The surface this binder covers is a stretch of beta strands and their adjoining loops on a Calx-beta domain-containing protein from Pedobacter. Much of it is made of glycine, serine and threonine, with a few larger side chains such as histidine, tyrosine and isoleucine among them. The binder is a 70-residue miniprotein that meets it with strands, loops and a helix. Every structure and binding outcome here is a computed prediction, and nothing has been measured in the lab.

The target sequence is: MLVAVVMFTSCGKDKDGPDQSSSYPKEVSIEYRVTTTSGLAKINVSYTNETGGHTVLSDSTIPFTKKFKRTVNMGDGANIGVTSYTAGTVKVEILVDDKVVKSEVFSGNEIISGSVTFPFI

The starting binder is: DNEDDVYLWANSEKDDNGEILYFIYAGKGRINPYAFPAFAFKDEKSARKFFKILGRVPKYKVVDFKVLDQ

The two are predicted to dock like this:
Amino acid sequence: MLVAVVMFTSCGKDKDGPDQSSSYPKEVSIEYRVTTTSGLAKINVSYTNETGGHTVLSDSTIPFTKKFKRTVNMGDGANIGVTSYTAGTVKVEILVDDKVVKSEVFSGNEIISGSVTFPFI
Amino acid sequence: DNEDDVYLWANSEKDDNGEILYFIYAGKGRINPYAFPAFAFKDEKSARKFFKILGRVPKYKVVDFKVLDQ
């Protein structure tokens, strides 16, 4: 069938967009952001780092951002968790290839805590 | 198991520098091998304190906090 063969310039597998999105392994840019609307100055942060391990930072300054590239396989994930024993409101975001893929707001009267995860599937 | 249940569990692992990290997990179906840690801590006291606080939330089914015997 090749009425649309003109689309297949036979230069091999023309780069049709949809099928490329399922290829693993792939390199992505991952960015974590933590911001606040309540003036909170510091927060504890843990996140999945560029090796697939975890980085733990006590009393990180808000706003917090961390950006890196990582080669991911199907089933890998990006995670960021935040905790603080204080009242306030924070927004936690994960960006992949400069697009927000997860965004959550966490509030508390005595404790702020929250975790955001984006799985690569 | 109730499919709405969220299991809360924790463990510890050494990082590449030999330092122990303490992980807290929250996941549906406690047999999910792809669960990602929700939180990590560098010190056991902080991890256990937070684990107890989370464990008071009614939707969590608390399983266990296992520390490496190293």

Each design makes one swap in the best design so far and is compared with it.

What does F39H do? The binder's F39, on its third strand, lies against target G81, T83, S113 and G114. Predicted binding is weaker, and the swap is dropped. The binder has no reliable placement, so there are no new contacts to explain the result.

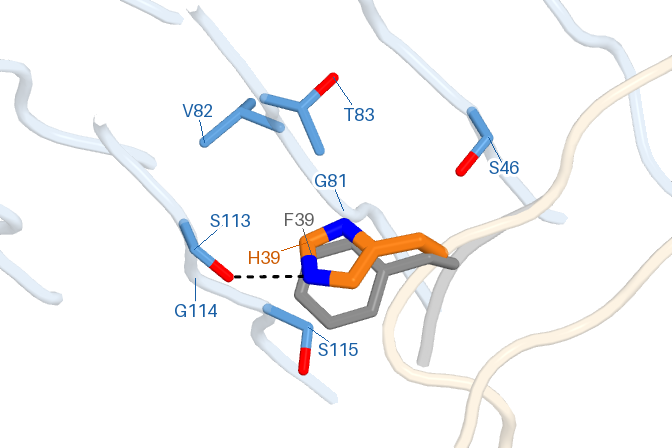
F39H near target S46, G81, V82, T83, S113, G114 and S115, with the old side chain gray, the new one orange and target residues blue. Here and below, any dashes link polar atoms that lie close in one sampled model; a bond that most other predictions lack is treated as absent in the text.

How about S46V, in the binder's helix? This serine only grazes target Y85. Computed binding goes down, and the docking becomes uncertain. Valine branches close to the backbone, which helices tend to dislike, so the cost may lie within the binder.

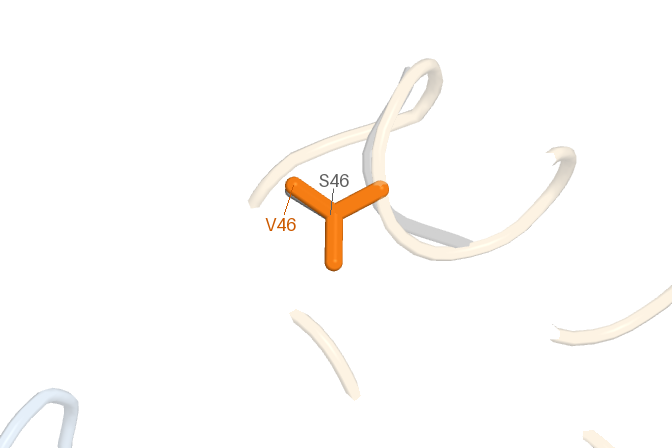
The binder's S46V, with the variant laid onto the earlier design's pose.

What happens with F23Y? The binder's F23, on the second strand, rests against target H54. This design underperforms badly in silico, with no dependable pose. Tyrosine adds only a hydroxyl, which suggests that this spot has little tolerance for extra polarity or length.

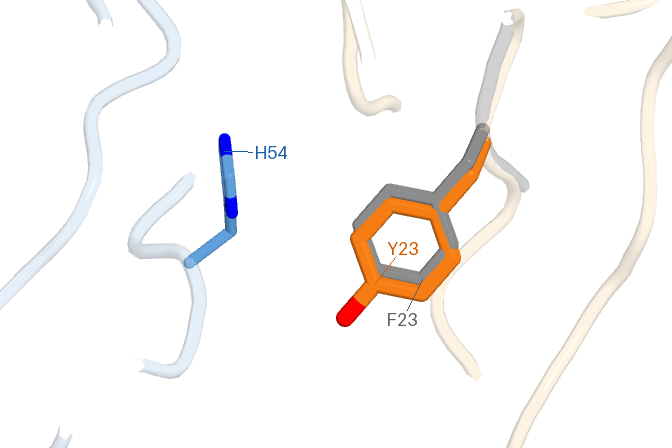
F23Y beside target H54.

And F23R, which replaces the same ring on target H54 with a long, positive side chain? Predicted binding is far weaker, and again the binder cannot be placed with confidence. Arginine probably cannot supply the nonpolar packing of phenylalanine. The starting binder remains the best design so far.

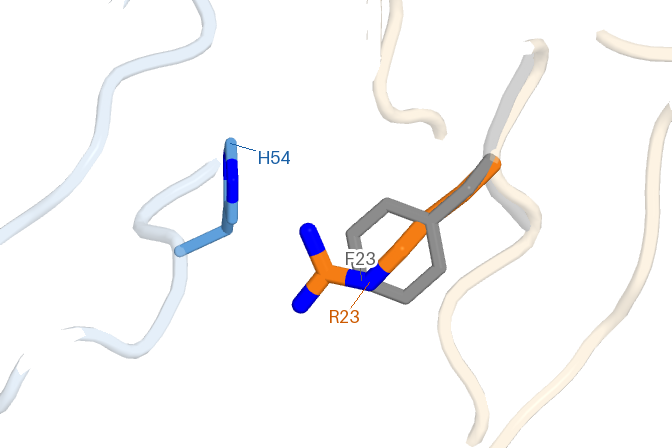
F23R beside target H54, with the variant laid onto the earlier design's pose.

What comes of P58K? The binder's P58 sits in the helix and has no consistent contact with the target. The swap is predicted to boost binding and is carried forward. K58 itself only brushes target S113, but elsewhere the binder's R56 gains a salt bridge to target E110, and its F50 gains packing on target I111 and a backbone hydrogen bond to target Y85. Proline disrupts helical hydrogen bonding, so removing it plausibly lets the helix settle against these loops.

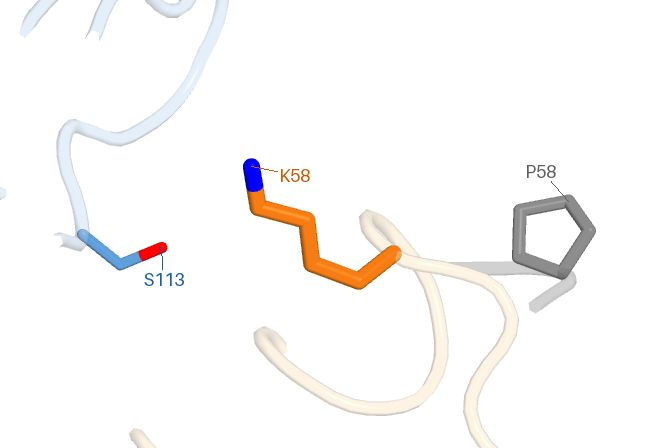
P58K near target S113, with the old binder laid onto the new pose.

How does V57I fare? In the best design so far, V57 on the helix leans on target I111. Computed binding drops steeply. I57 makes no lasting target contact, and the binder loses both the R56 salt bridge and the F50 backbone hydrogen bond. One extra carbon may be enough to disturb how the helix sits.

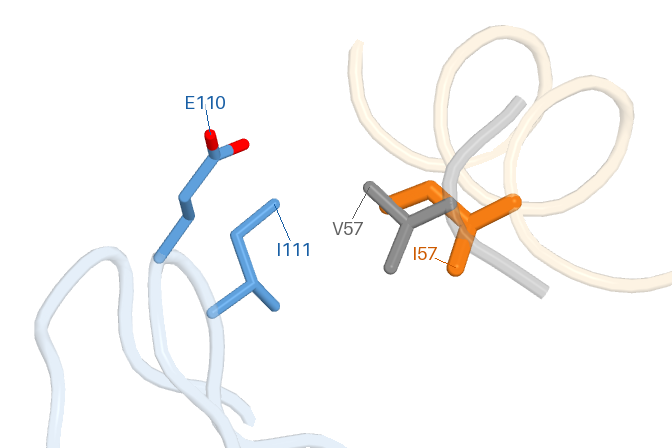
V57I with target E110 and I111.

What about L54M, a turn away along the helix? The binder's L54 lightly touches target I111 and S113. The design underperforms in silico. M54 only skims S113, the same salt bridge and backbone hydrogen bond disappear, and the binder's F39 comes off target V82. Leucine's compact shape may brace the helix better than flexible methionine does.

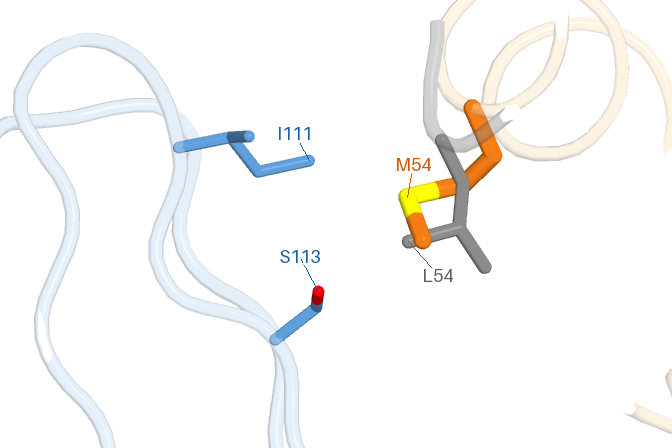
L54M with target I111 and S113.

What does F39H do with K58 in place? The binder's F39 now covers target G81, V82, T83, S113 and G114. Predicted binding is stronger, making P58K+F39H the best design so far. H39 keeps packing against T83, S113 and G114 and forms hydrogen bonds to S113 and the backbone of V82. The binder's F36 also reaches target N79, while its A38 loses a backbone hydrogen bond to target S115. A flat, polar ring seems to suit this patch of small residues. Since the same swap lowers computed binding in the starting binder, its benefit probably depends on how the helix sits after P58K.

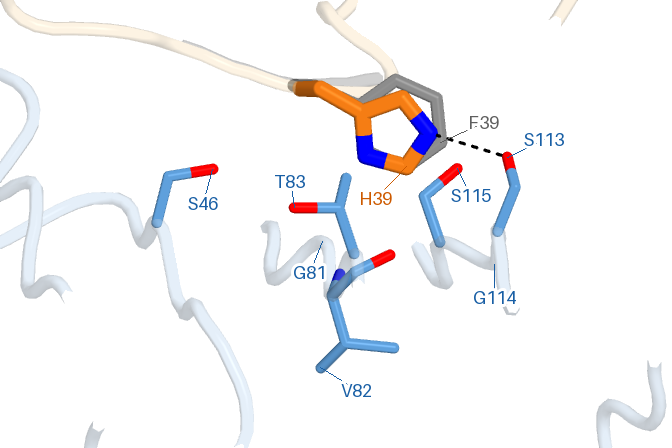
F39H in the K58 binder, among target S46, G81, V82, T83, S113, G114 and S115.

Where does A40L lead? The binder's A40, on the third strand, makes a backbone hydrogen bond to target S46. The swap is predicted to diminish binding greatly. L40 keeps that bond and adds packing against target S46, H54 and V56, but the binder's P37 loses contact with H54. The larger side chain may crowd an arrangement that already fits, so added contacts alone are a poor guide.

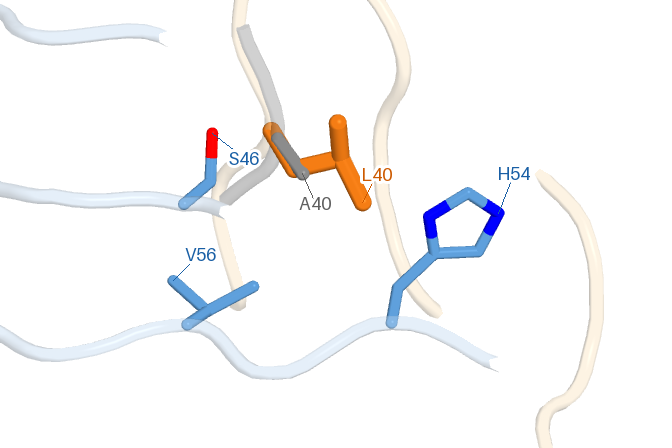
A40L with target S46, H54 and V56.

What does V57I do with H39 in place? The binder's V57 still rests on target I111. Predicted binding is much weaker. This time I57 lies against both E110 and I111 of the target, so the contacts do not explain the loss. In both settings, the predictions prefer the smaller valine.

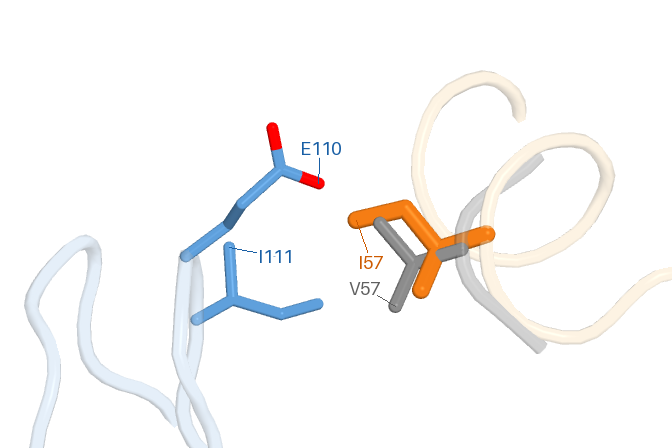
V57I in the H39 binder, beside target E110 and I111.

How does F36Y play out? From a binder loop, F36 spreads over target D76, G77, N79 and T117. Computed binding goes down. Y36 hydrogen bonds to the backbone of target G75 and G77 but no longer packs against D76, and the binder's F50 loses its backbone bond to target Y85. The new bonds may not repay the cost of taking a hydroxyl out of water and shifting the fit.

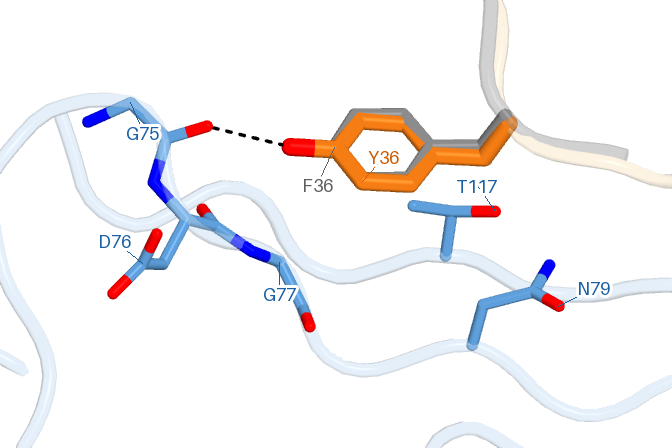
F36Y among target G75, D76, G77, N79 and T117.

What is the effect of F23N? It trades the binder's ring on target H54 for a small amide. The design underperforms by a wide margin in silico and has no trustworthy pose. Tyrosine, arginine and asparagine differ in size, but all are more polar than phenylalanine, which points to a need for a nonpolar side chain here.

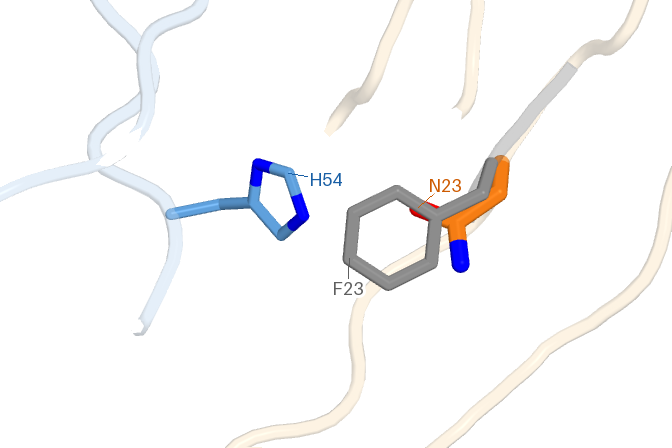
F23N beside target H54.

And A38Y, on the binder's third strand? A38 has only glancing contact with target G81, G114 and S115. Predicted binding is weaker. Y38 lies over target S113, G114 and S115 and hydrogen bonds to both the side chain and backbone of S113. Among other shifts, the binder's H39 gives up S113 for contacts with target N44 and G81. Tyrosine appears to compete with its neighbor for the same serine.

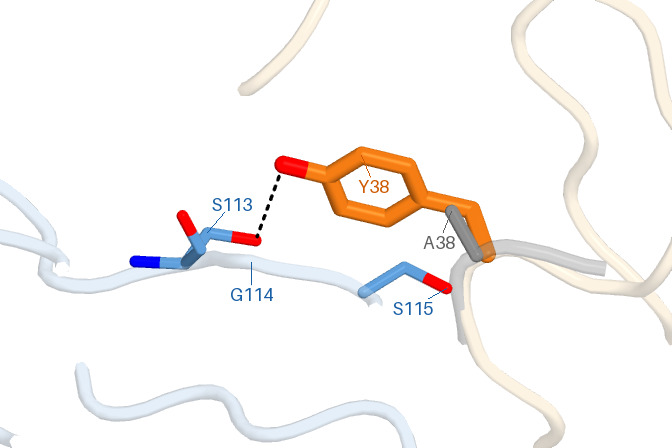
A38Y with target S113, G114 and S115.

What follows from L54K? The binder's L54 is still just within reach of target I111 and S113. Computed binding falls sharply, and no reliable pose emerges. Together with the methionine result, this suggests that leucine's nonpolar shape matters more than its light contacts imply, and that a charge is especially hard to accommodate.

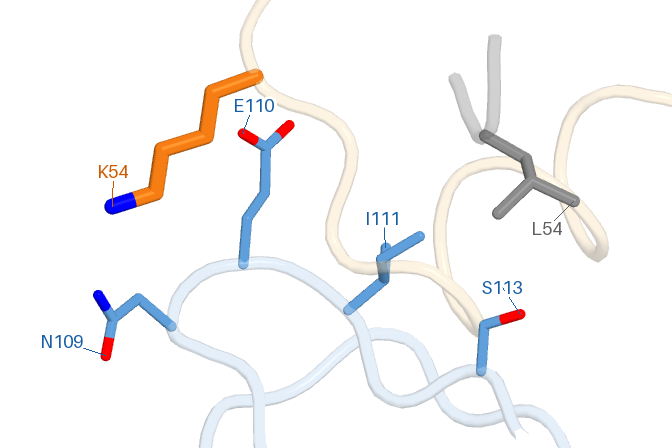
L54K near target N109, E110, I111 and S113, with the variant laid onto the earlier design's pose.

How about F36K, replacing the binder's loop ring that covers target D76, G77, N79 and T117? Predicted binding is far weaker. K36 holds on to T117 alone and forms no salt bridge with D76. The binder's P37 also leaves target H54, and its F50 loses the backbone bond to target Y85. A broad ring seems to matter here, which would explain why tyrosine costs less than lysine.

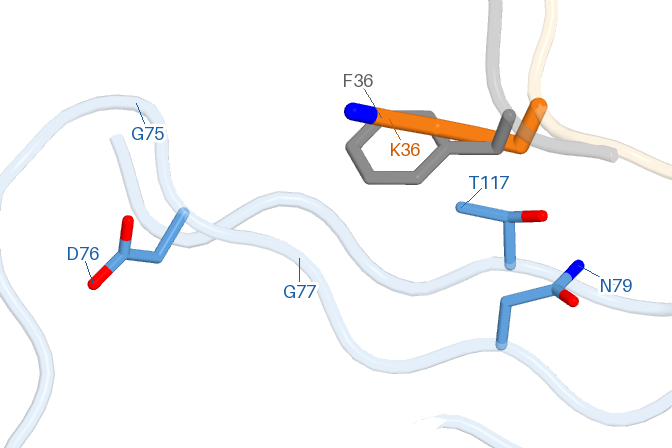
F36K among target G75, D76, G77, N79 and T117.

What happens with A26I? The binder's A26, on the second strand, makes no regular contact with the target. This design outperforms in silico, so P58K+F39H+A26I becomes the best design so far. I26 only grazes target S113, but the binder's L54 now packs against target I111, while its L21 comes off target H54. Isoleucine suits strands, and its bulk may fill space that helps support the helix.

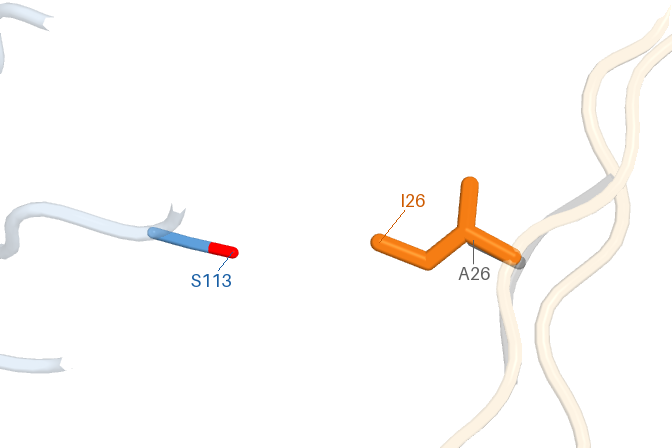
A26I near target S113.

How does H39I fare? The binder's H39 sits on target T83, S113 and G114 and hydrogen bonds to S113. The swap is predicted to diminish binding severely. I39 touches only T83, and the binder loses its F50 backbone bond to target Y85 and its L54 packing on target I111. Isoleucine has neither the flat face shared by phenylalanine and histidine nor a polar group for the serine, and both may count.

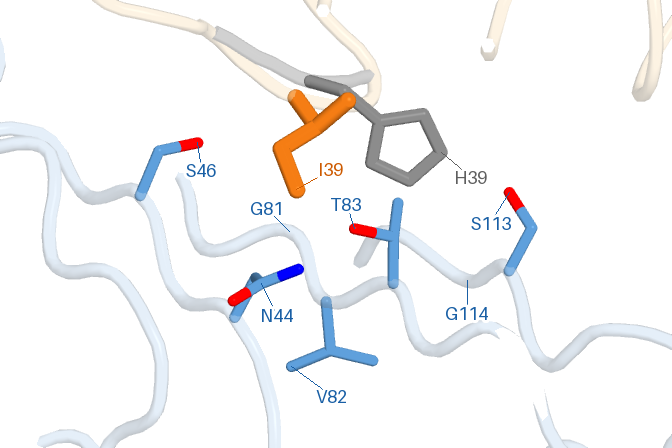
H39I among target N44, S46, G81, V82, T83, S113 and G114.

What about S46A? The binder's S46 still just brushes target Y85. Computed binding is about the same, and the swap is not kept. A46 makes the same light contact, so the hydroxyl looks dispensable. Valine's poorer showing, though in an earlier design, hints that small size matters more.

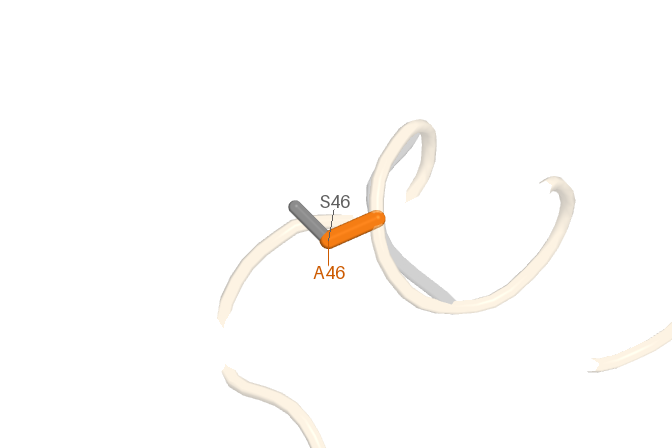
A close-up of the binder's S46A.

The best design overall is P58K+F39H+A26I, with far stronger predicted binding than the start and a confidently modelled interface. Its sequence is: DNEDDVYLWANSEKDDNGEILYFIYIGKGRINPYAFPAHAFKDEKSARKFFKILGRVKKYKVVDFKVLDQ

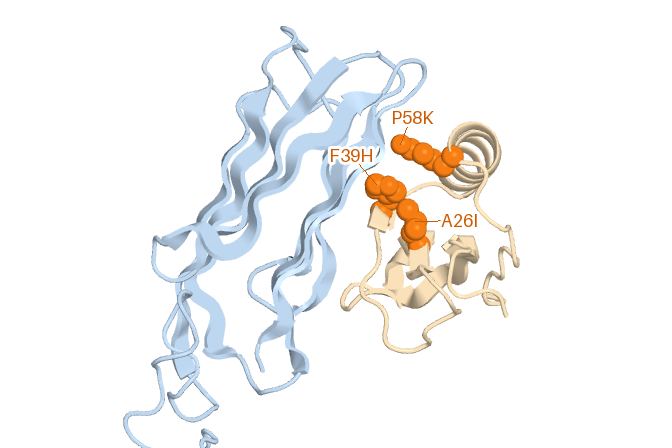
The whole final complex, with the target pale blue, the binder pale orange and the side chains changed by P58K+F39H+A26I as orange spheres.

So what does this target want from a binder? The predictions favor flat rings on its strands and their surroundings: phenylalanine at binder position 23 against target H54, and phenylalanine at 36 over target D76, G77, N79 and T117. At binder position 39, once P58K is present, they favor histidine, which can lie on target T83 and G114 while hydrogen bonding to S113. Backbone hydrogen bonds from the binder's P37 and A40 to target N79 and S46 complete this part of the interface.

Against the target's loops, the predictions favor a closely fitted helix. The binder's F50, I53, L54 and V57 gather around target I111, its K49, F50 and I53 meet target Y85, and its positive R56 pairs with target E110. Lysine in place of proline at binder position 58 and isoleucine at 26 seem to support that fit while hardly touching the target.

The swaps to avoid in the binder, by the same predictions, are more polar residues at 23 and 36, isoleucine at 39, and added bulk at 38, 40 and 46. At 54 and 57, even conservative changes lower computed binding, so leucine and valine are the favored choices.